Q: The target is a KTSC domain-containing protein from Thermosporothrix, possibly just one domain of it: MQQQNDFEVRAGKERIYTGNDAKEAHEVFKAAALKPEYYDRTIDLLYKGRLVAGFKERIGYRPTEDNRKQTDS

The starting minibinder has 86 residues: SKNLIKYIKEFFRTVKKLAKAKTDNEAFKYFAQIVIILEKIAPQLGKKGRRRVLRKLQKYLTKVMKKAGLPWNLFTFKQSFKRLMN

Modelled complex:
Amino acid sequence: MQQQNDFEVRAGKERIYTGNDAKEAHEVFKAAALKPEYYDRTIDLLYKGRLVAGFKERIGYRPTEDNRKQTDS
Amino acid sequence: SKNLIKYIKEFFRTVKKLAKAKTDNEAFKYFAQIVIILEKIAPQLGKKGRRRVLRKLQKYLTKVMKKAGLPWNLFTFKQSFKRLMN
């Protein structure tokens, strides 16, 4: 109940960080936003269950597709 | 709303706490609180005022973080304000 992990980072539905180190949570959020395998999903940073930042690649290269530039959004 | 000035004052008070934070962890915790305060401010501004007012608050926060030696060009800060302005 009172064991608080204040920060959470999600890649889509997958929780990729939970803990109380705010700097680490921020760095995980930034790193996830750069991962090609996550380009098809939203990366979310939460603090105490509330969305602090969200990122979704709009015009990014998709990691599972060919290296064609016109296939990015 | 009549709460708008109250929340803007709370924003500036919390930014002052962020500037005096002794650890990066404290500073980012205050940043998260600032985002929550901005979520209370944004709906009260309507469409016309939102971009203008939130942009000014963003510039102020960026200036404070830069002066305090915090990562003022933080990717997360950009994404937070981008979301809030929409």

Where do they meet?

A: Binder helix 2 lies against target F7, A22, L45, Y47, R50 and V52. Helix 4 meets the target's helical H26, F29, K30 and A33 and its strand residues L51, V52 and F55. Every structure and binding effect here is computed, not measured. Mutations are made on the template, meaning the best binder so far.

Q: How does L74→R + F75→Y change binding?

A: It erodes predicted binding, and no reliable pose emerges. Binder L74 has no steady contact, while F75 nestles among target F29, K30, A33 and F55. A hydroxyl may suit that largely nonpolar patch poorly, but either mutation could be responsible.

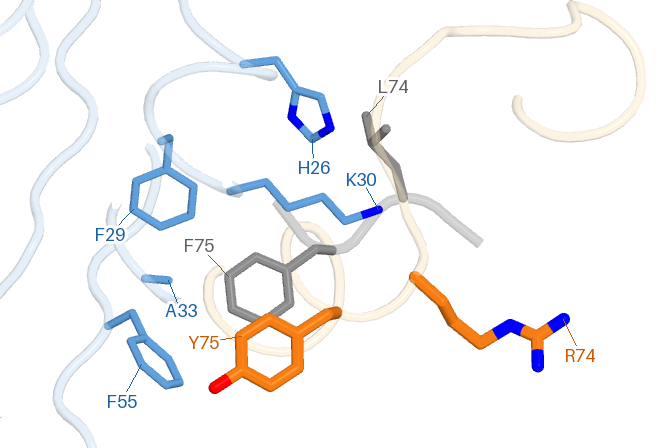
L74→R + F75→Y overlaid on the template pose, with old side chains gray, new ones orange, and target H26, F29, K30, A33 and F55 blue. Only one of the repeated predictions is pictured each time, with dashes for its possible hydrogen bonds; the description keeps to bonds found in a majority of the models.

Q: Would A32→V + T76→D make a poorer binder?

A: Yes, a poorer one is predicted, with uncertain placement. In the template, A32 touches target Y47, and T76 hydrogen-bonds to target H26. Valine may crowd the tyrosine, or aspartate may bury a charge.

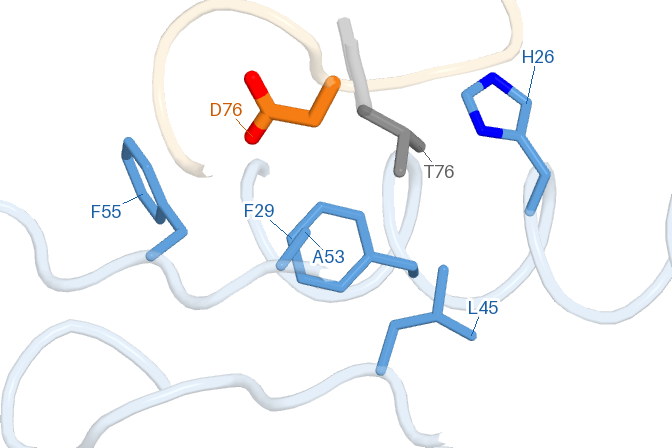
T76→D overlaid on the template pose, near target H26, F29 and L45.

Q: How does F31→I + I36→Q + R83→W compare with the template?

A: It falls short in predicted affinity. The original residues touch target V52, R50 and L51 respectively, the arginine also bonding to the backbone there. Without a dependable pose, the cause stays open.

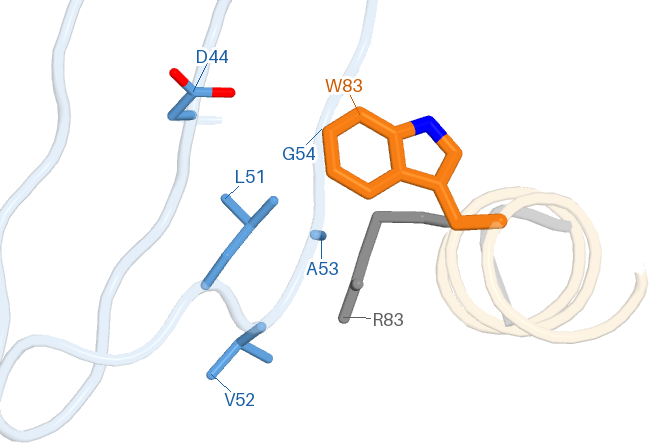
R83→W overlaid on the template pose, near target D44, L51 and V52.

Q: Should A32→L + V35→I be avoided?

A: Yes, computed binding drops and the pose is unsettled. These helix 2 positions rest on target Y47 and V52, where larger side chains may not fit.

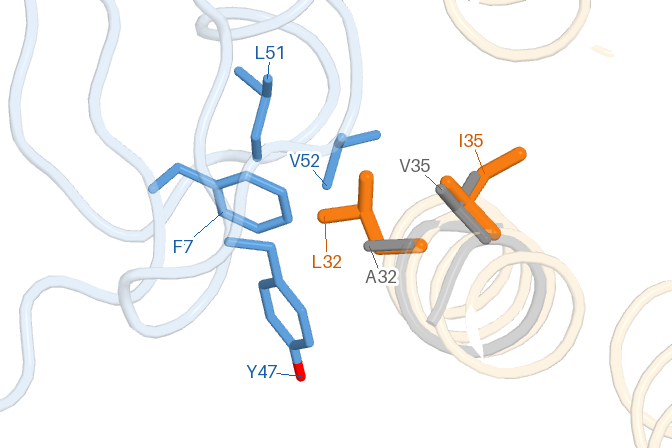
A32→L + V35→I overlaid on the template pose, near target F7, Y47 and V52.

Q: Does F28→Y + R83→K weaken or strengthen the grip?

A: Neither, the modelled grip is essentially unchanged. The binder shifts, and its ring at 28 trades target F7 and L45 for the more polar K23 and H26. Binder K83 still touches target L51 but lacks the backbone hydrogen bond. The template stays.

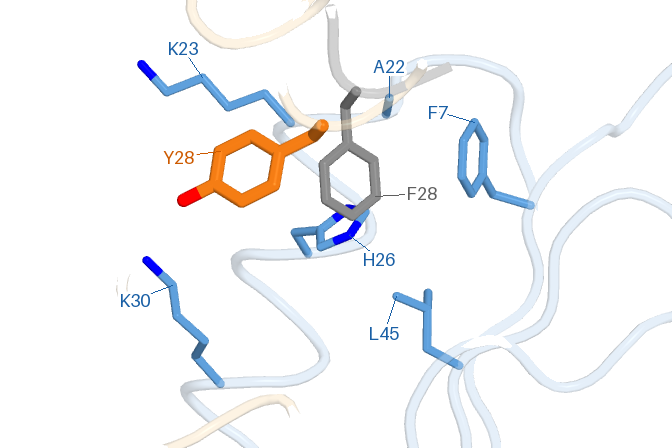
F28→Y with target F7, A22, K23, H26 and L45.

Q: What does L74→V + S80→D do to binding?

A: It erodes predicted binding, leaving no clear pose. Binder S80 hydrogen-bonds to the backbone of target V52, and a charged aspartate may fit badly there, though its effect isn't isolated.

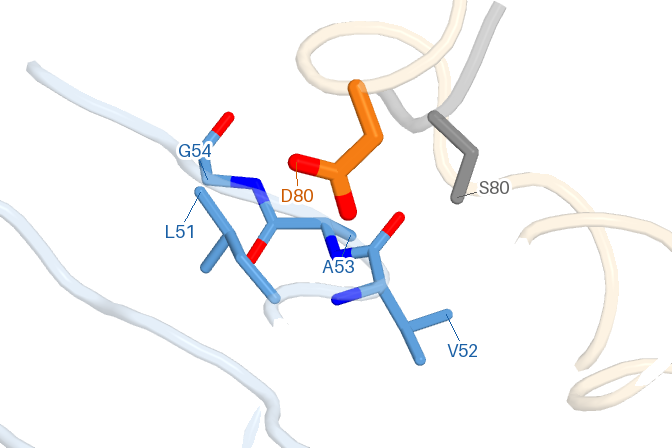
S80→D overlaid on the template pose, beside target L51, V52, A53 and G54.

Q: Suppose F77→A + Q79→H were present. Would binding suffer?

A: No, it is predicted to improve, and this becomes the template. Binder position 77 has no steady contact either way, while H79 keeps target F55 and loses target F29. Elsewhere, binder F28 gains target V52 and binder W72 gains target K23, so the benefit may come from how the helices settle.

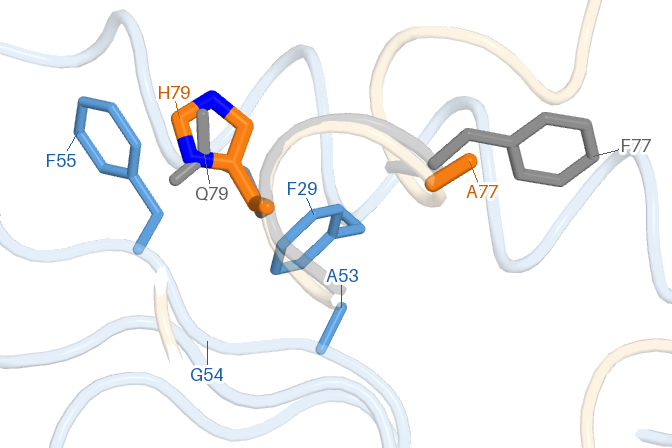
F77→A + Q79→H with target F29, A53, G54 and F55.

Q: How does N25→Q + F28→Y + I36→E compare with that template?

A: It falls far short in computed affinity. Binder Y28 keeps the phenylalanine's neighbours, and E36 forms a salt bridge with target R50. However, Q25 loses the asparagine's hydrogen bonds to the target backbone at N20 and A22. The longer amide or a buried hydroxyl could explain the drop.

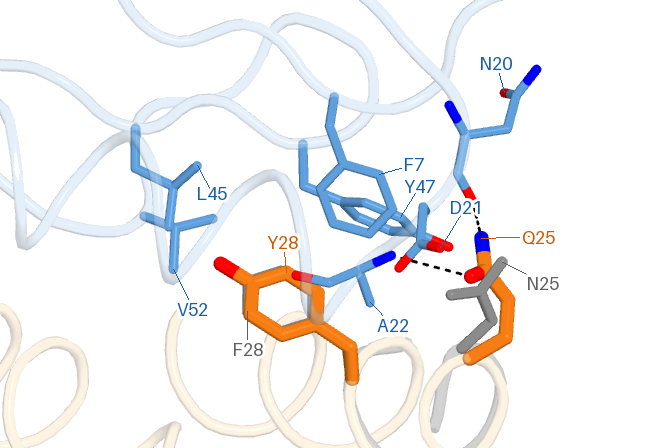
N25→Q + F28→Y with target F7, N20, A22, L45 and Y47.

Q: Should K29→E + T76→A be avoided?

A: As a pair on this template, yes: predicted binding drops. Binder E29 gains a hydrogen bond to target Y47. Binder A76 touches target F29 but gives up the bond to target H26, and binder R83 loses packing against target L51. Those losses may outweigh the gains.

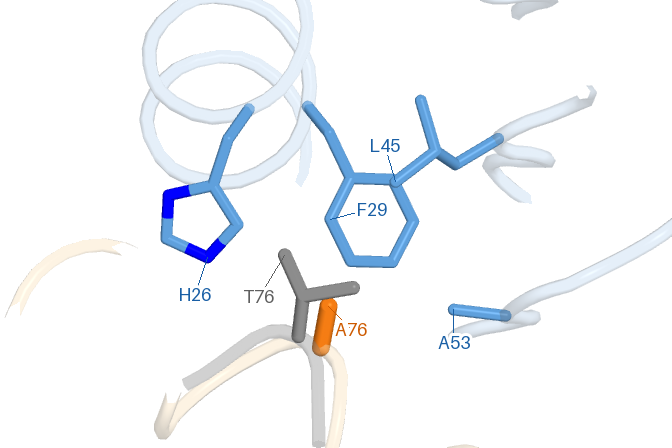
T76→A with target H26, F29, L45 and A53.

Q: Does I36→H + W72→Y + N86→D loosen or tighten the grip?

A: Neither, by prediction, so the template stays. Binder H36 adds a hydrogen bond to target R50, while Y72 touches only target H26, losing the tryptophan's reach to target A22 and K23. These changes may cancel. The binder's terminal D86 makes no lasting contact.

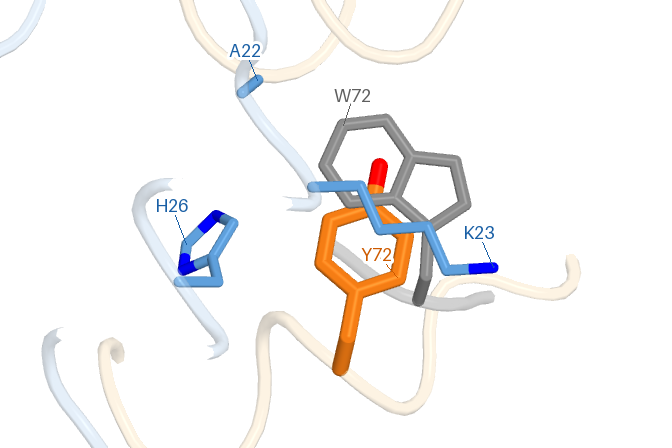
W72→Y with target A22, K23 and H26.

Q: How does I36→L + T76→D change binding?

A: It sharply erodes predicted binding, with no trustworthy pose. Both designs containing D76 fare poorly, which suggests that carboxylate is unwelcome near target H26 and F29. The leucine beside target R50 could also contribute.

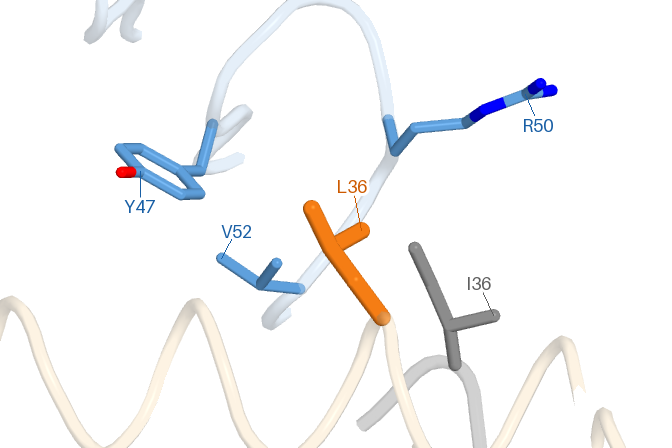
I36→L with target Y47, R50 and V52.

Q: Would K29→E + I36→Q + S80→A make a poorer binder?

A: No, a better one is predicted, and all three carry forward. Where lysine only grazes target Y47, binder E29 hydrogen-bonds to it and forms a salt bridge with target K48. Binder Q36 stays against target R50, and A80 trades a backbone bond for contact with target A53. Charge pairing plausibly helps, but no mutation earns sole credit.

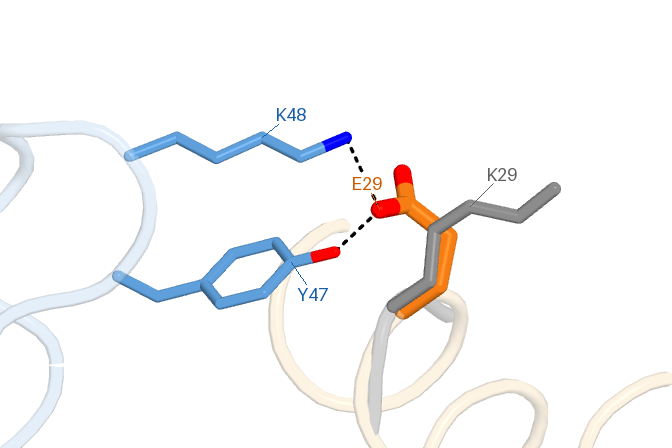
K29→E with target Y47 and K48.

Q: How does A32→Y + T76→L measure up?

A: It falls far below the template in predicted affinity. Both larger side chains find additional neighbours, yet binder V35, Q36 and H79 lose target V52, R50 and F29 respectively. The bulk may prop the helices away.

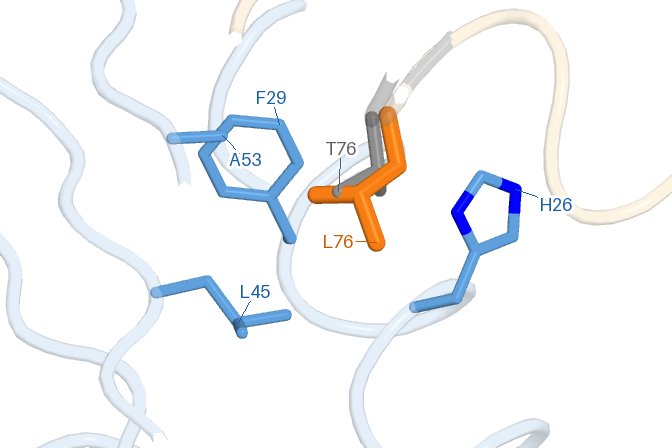
T76→L with target H26, F29, L45 and A53.

Q: Should F28→Y + E29→F be avoided?

A: Yes, computed binding drops steeply, and placement is uncertain. The pair removes the carboxylate that engages target Y47 and K48, and adds a hydroxyl to a ring in mostly hydrophobic surroundings. Either could hurt.

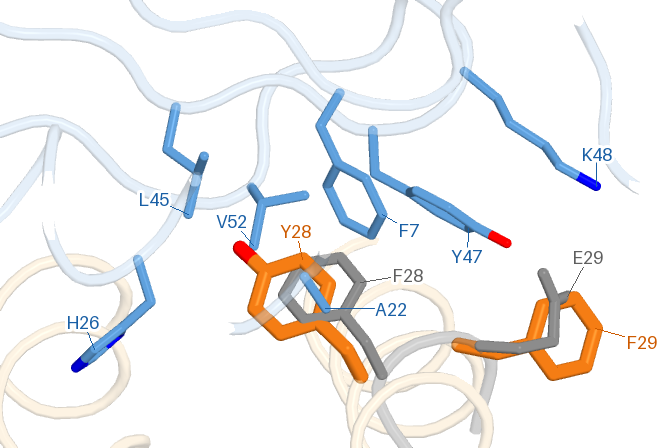
F28→Y + E29→F with target F7, L45, Y47, K48 and V52.

Q: Does F28→I + Q36→W + T76→V weaken or strengthen the grip?

A: It greatly weakens the modelled grip. Binder I28 cannot match the ring's reach to target L45, Y47 and V52, and V76 lacks the hydrogen bond to target H26. Binder W36 bonds to the target's L51 backbone, but R83 stops doing so, and binder K40 approaches the like-charged target R50.

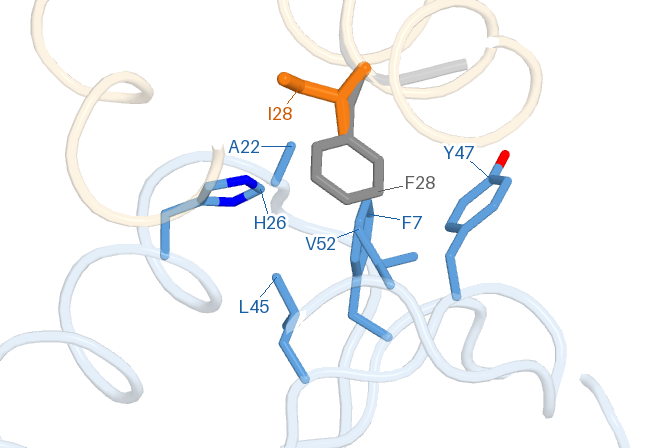
F28→I with target F7, A22, L45, Y47 and V52.

Q: What does E39→D + W72→F do to binding?

A: It erodes predicted binding severely. Binder D39 loses a faint touch on target L51, F72 still meets target H26, and binder R83 loses its backbone hydrogen bond. These modest changes don't explain so large a drop.

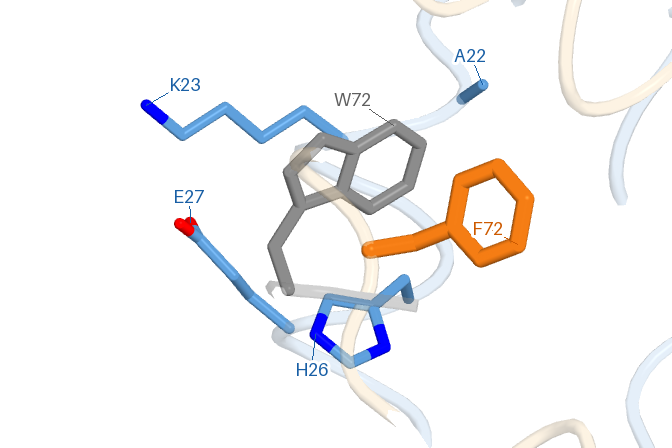
W72→F with target A22, K23, H26 and E27.

Q: Suppose N73→L + T76→A were present. Would the binder be poorer?

A: No, it is predicted to be better, and both are kept. Binder L73 only brushes target H26, which now hydrogen-bonds to the binder backbone at W72 and A76. Binder D24 and N25 gain target K23 and F7, though H79, A80 and R83 lose some contacts. Since T76→A also appears in a poorer design, its value may depend on context, or L73 may supply the gain.

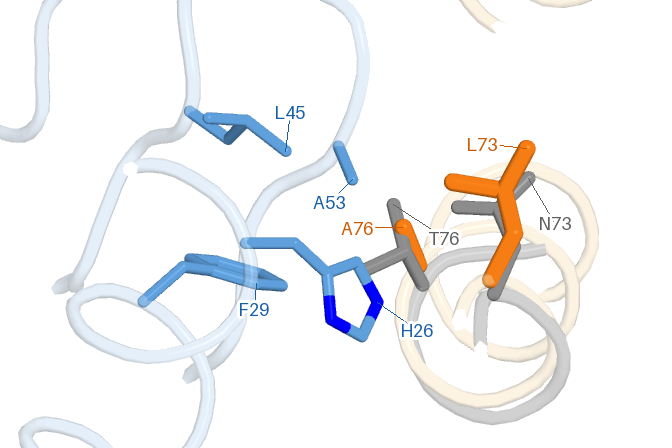
N73→L + T76→A with target H26, F29, L45 and A53, the old binder overlaid on the new pose.

Q: Which design is best overall?

A: The one carrying K29→E + I36→Q + N73→L + T76→A + F77→A + Q79→H + S80→A. It has a confidently modelled interface and is predicted to bind far better than the start: SKNLIKYIKEFFRTVKKLAKAKTDNEAFEYFAQIVQILEKIAPQLGKKGRRRVLRKLQKYLTKVMKKAGLPWLLFAAKHAFKRLMN

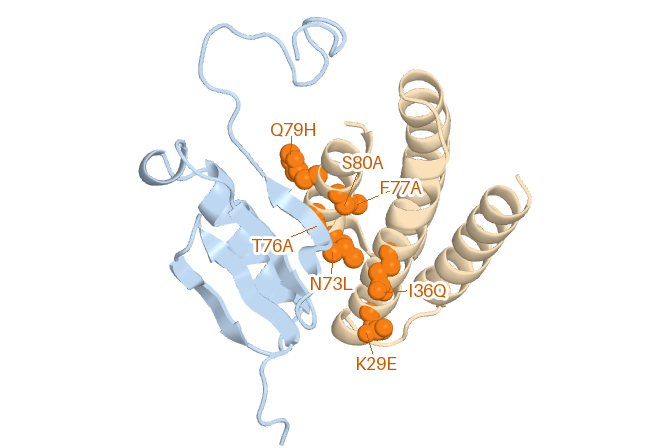
The final complex, with the target pale blue, the binder pale orange and mutated side chains as orange spheres.

Q: What does this target want from a binder?

A: The mutations come in groups, so individual preferences are inferences. On binder helix 2, the predictions favor phenylalanine at 28 against target F7, A22, L45, Y47 and V52, asparagine at 25 for backbone hydrogen bonds, and a small residue at 32. Binder F31 and V35 cover target V52, while acidic D24 and E29 pair with target K23 and K48. Position 36 can be polar beside target R50.

On helix 4, they favor rings: W72 against target A22, K23 and H26, F75 against target F29 and F55, and H79 against target F55. Positions 76 and 80 stay small, and R83 rests on target L51. They disfavor designs with extra bulk at 32 or 76, aspartate at 76 or 80, or a longer amide at 25, and no design replacing binder F28 improves predicted binding.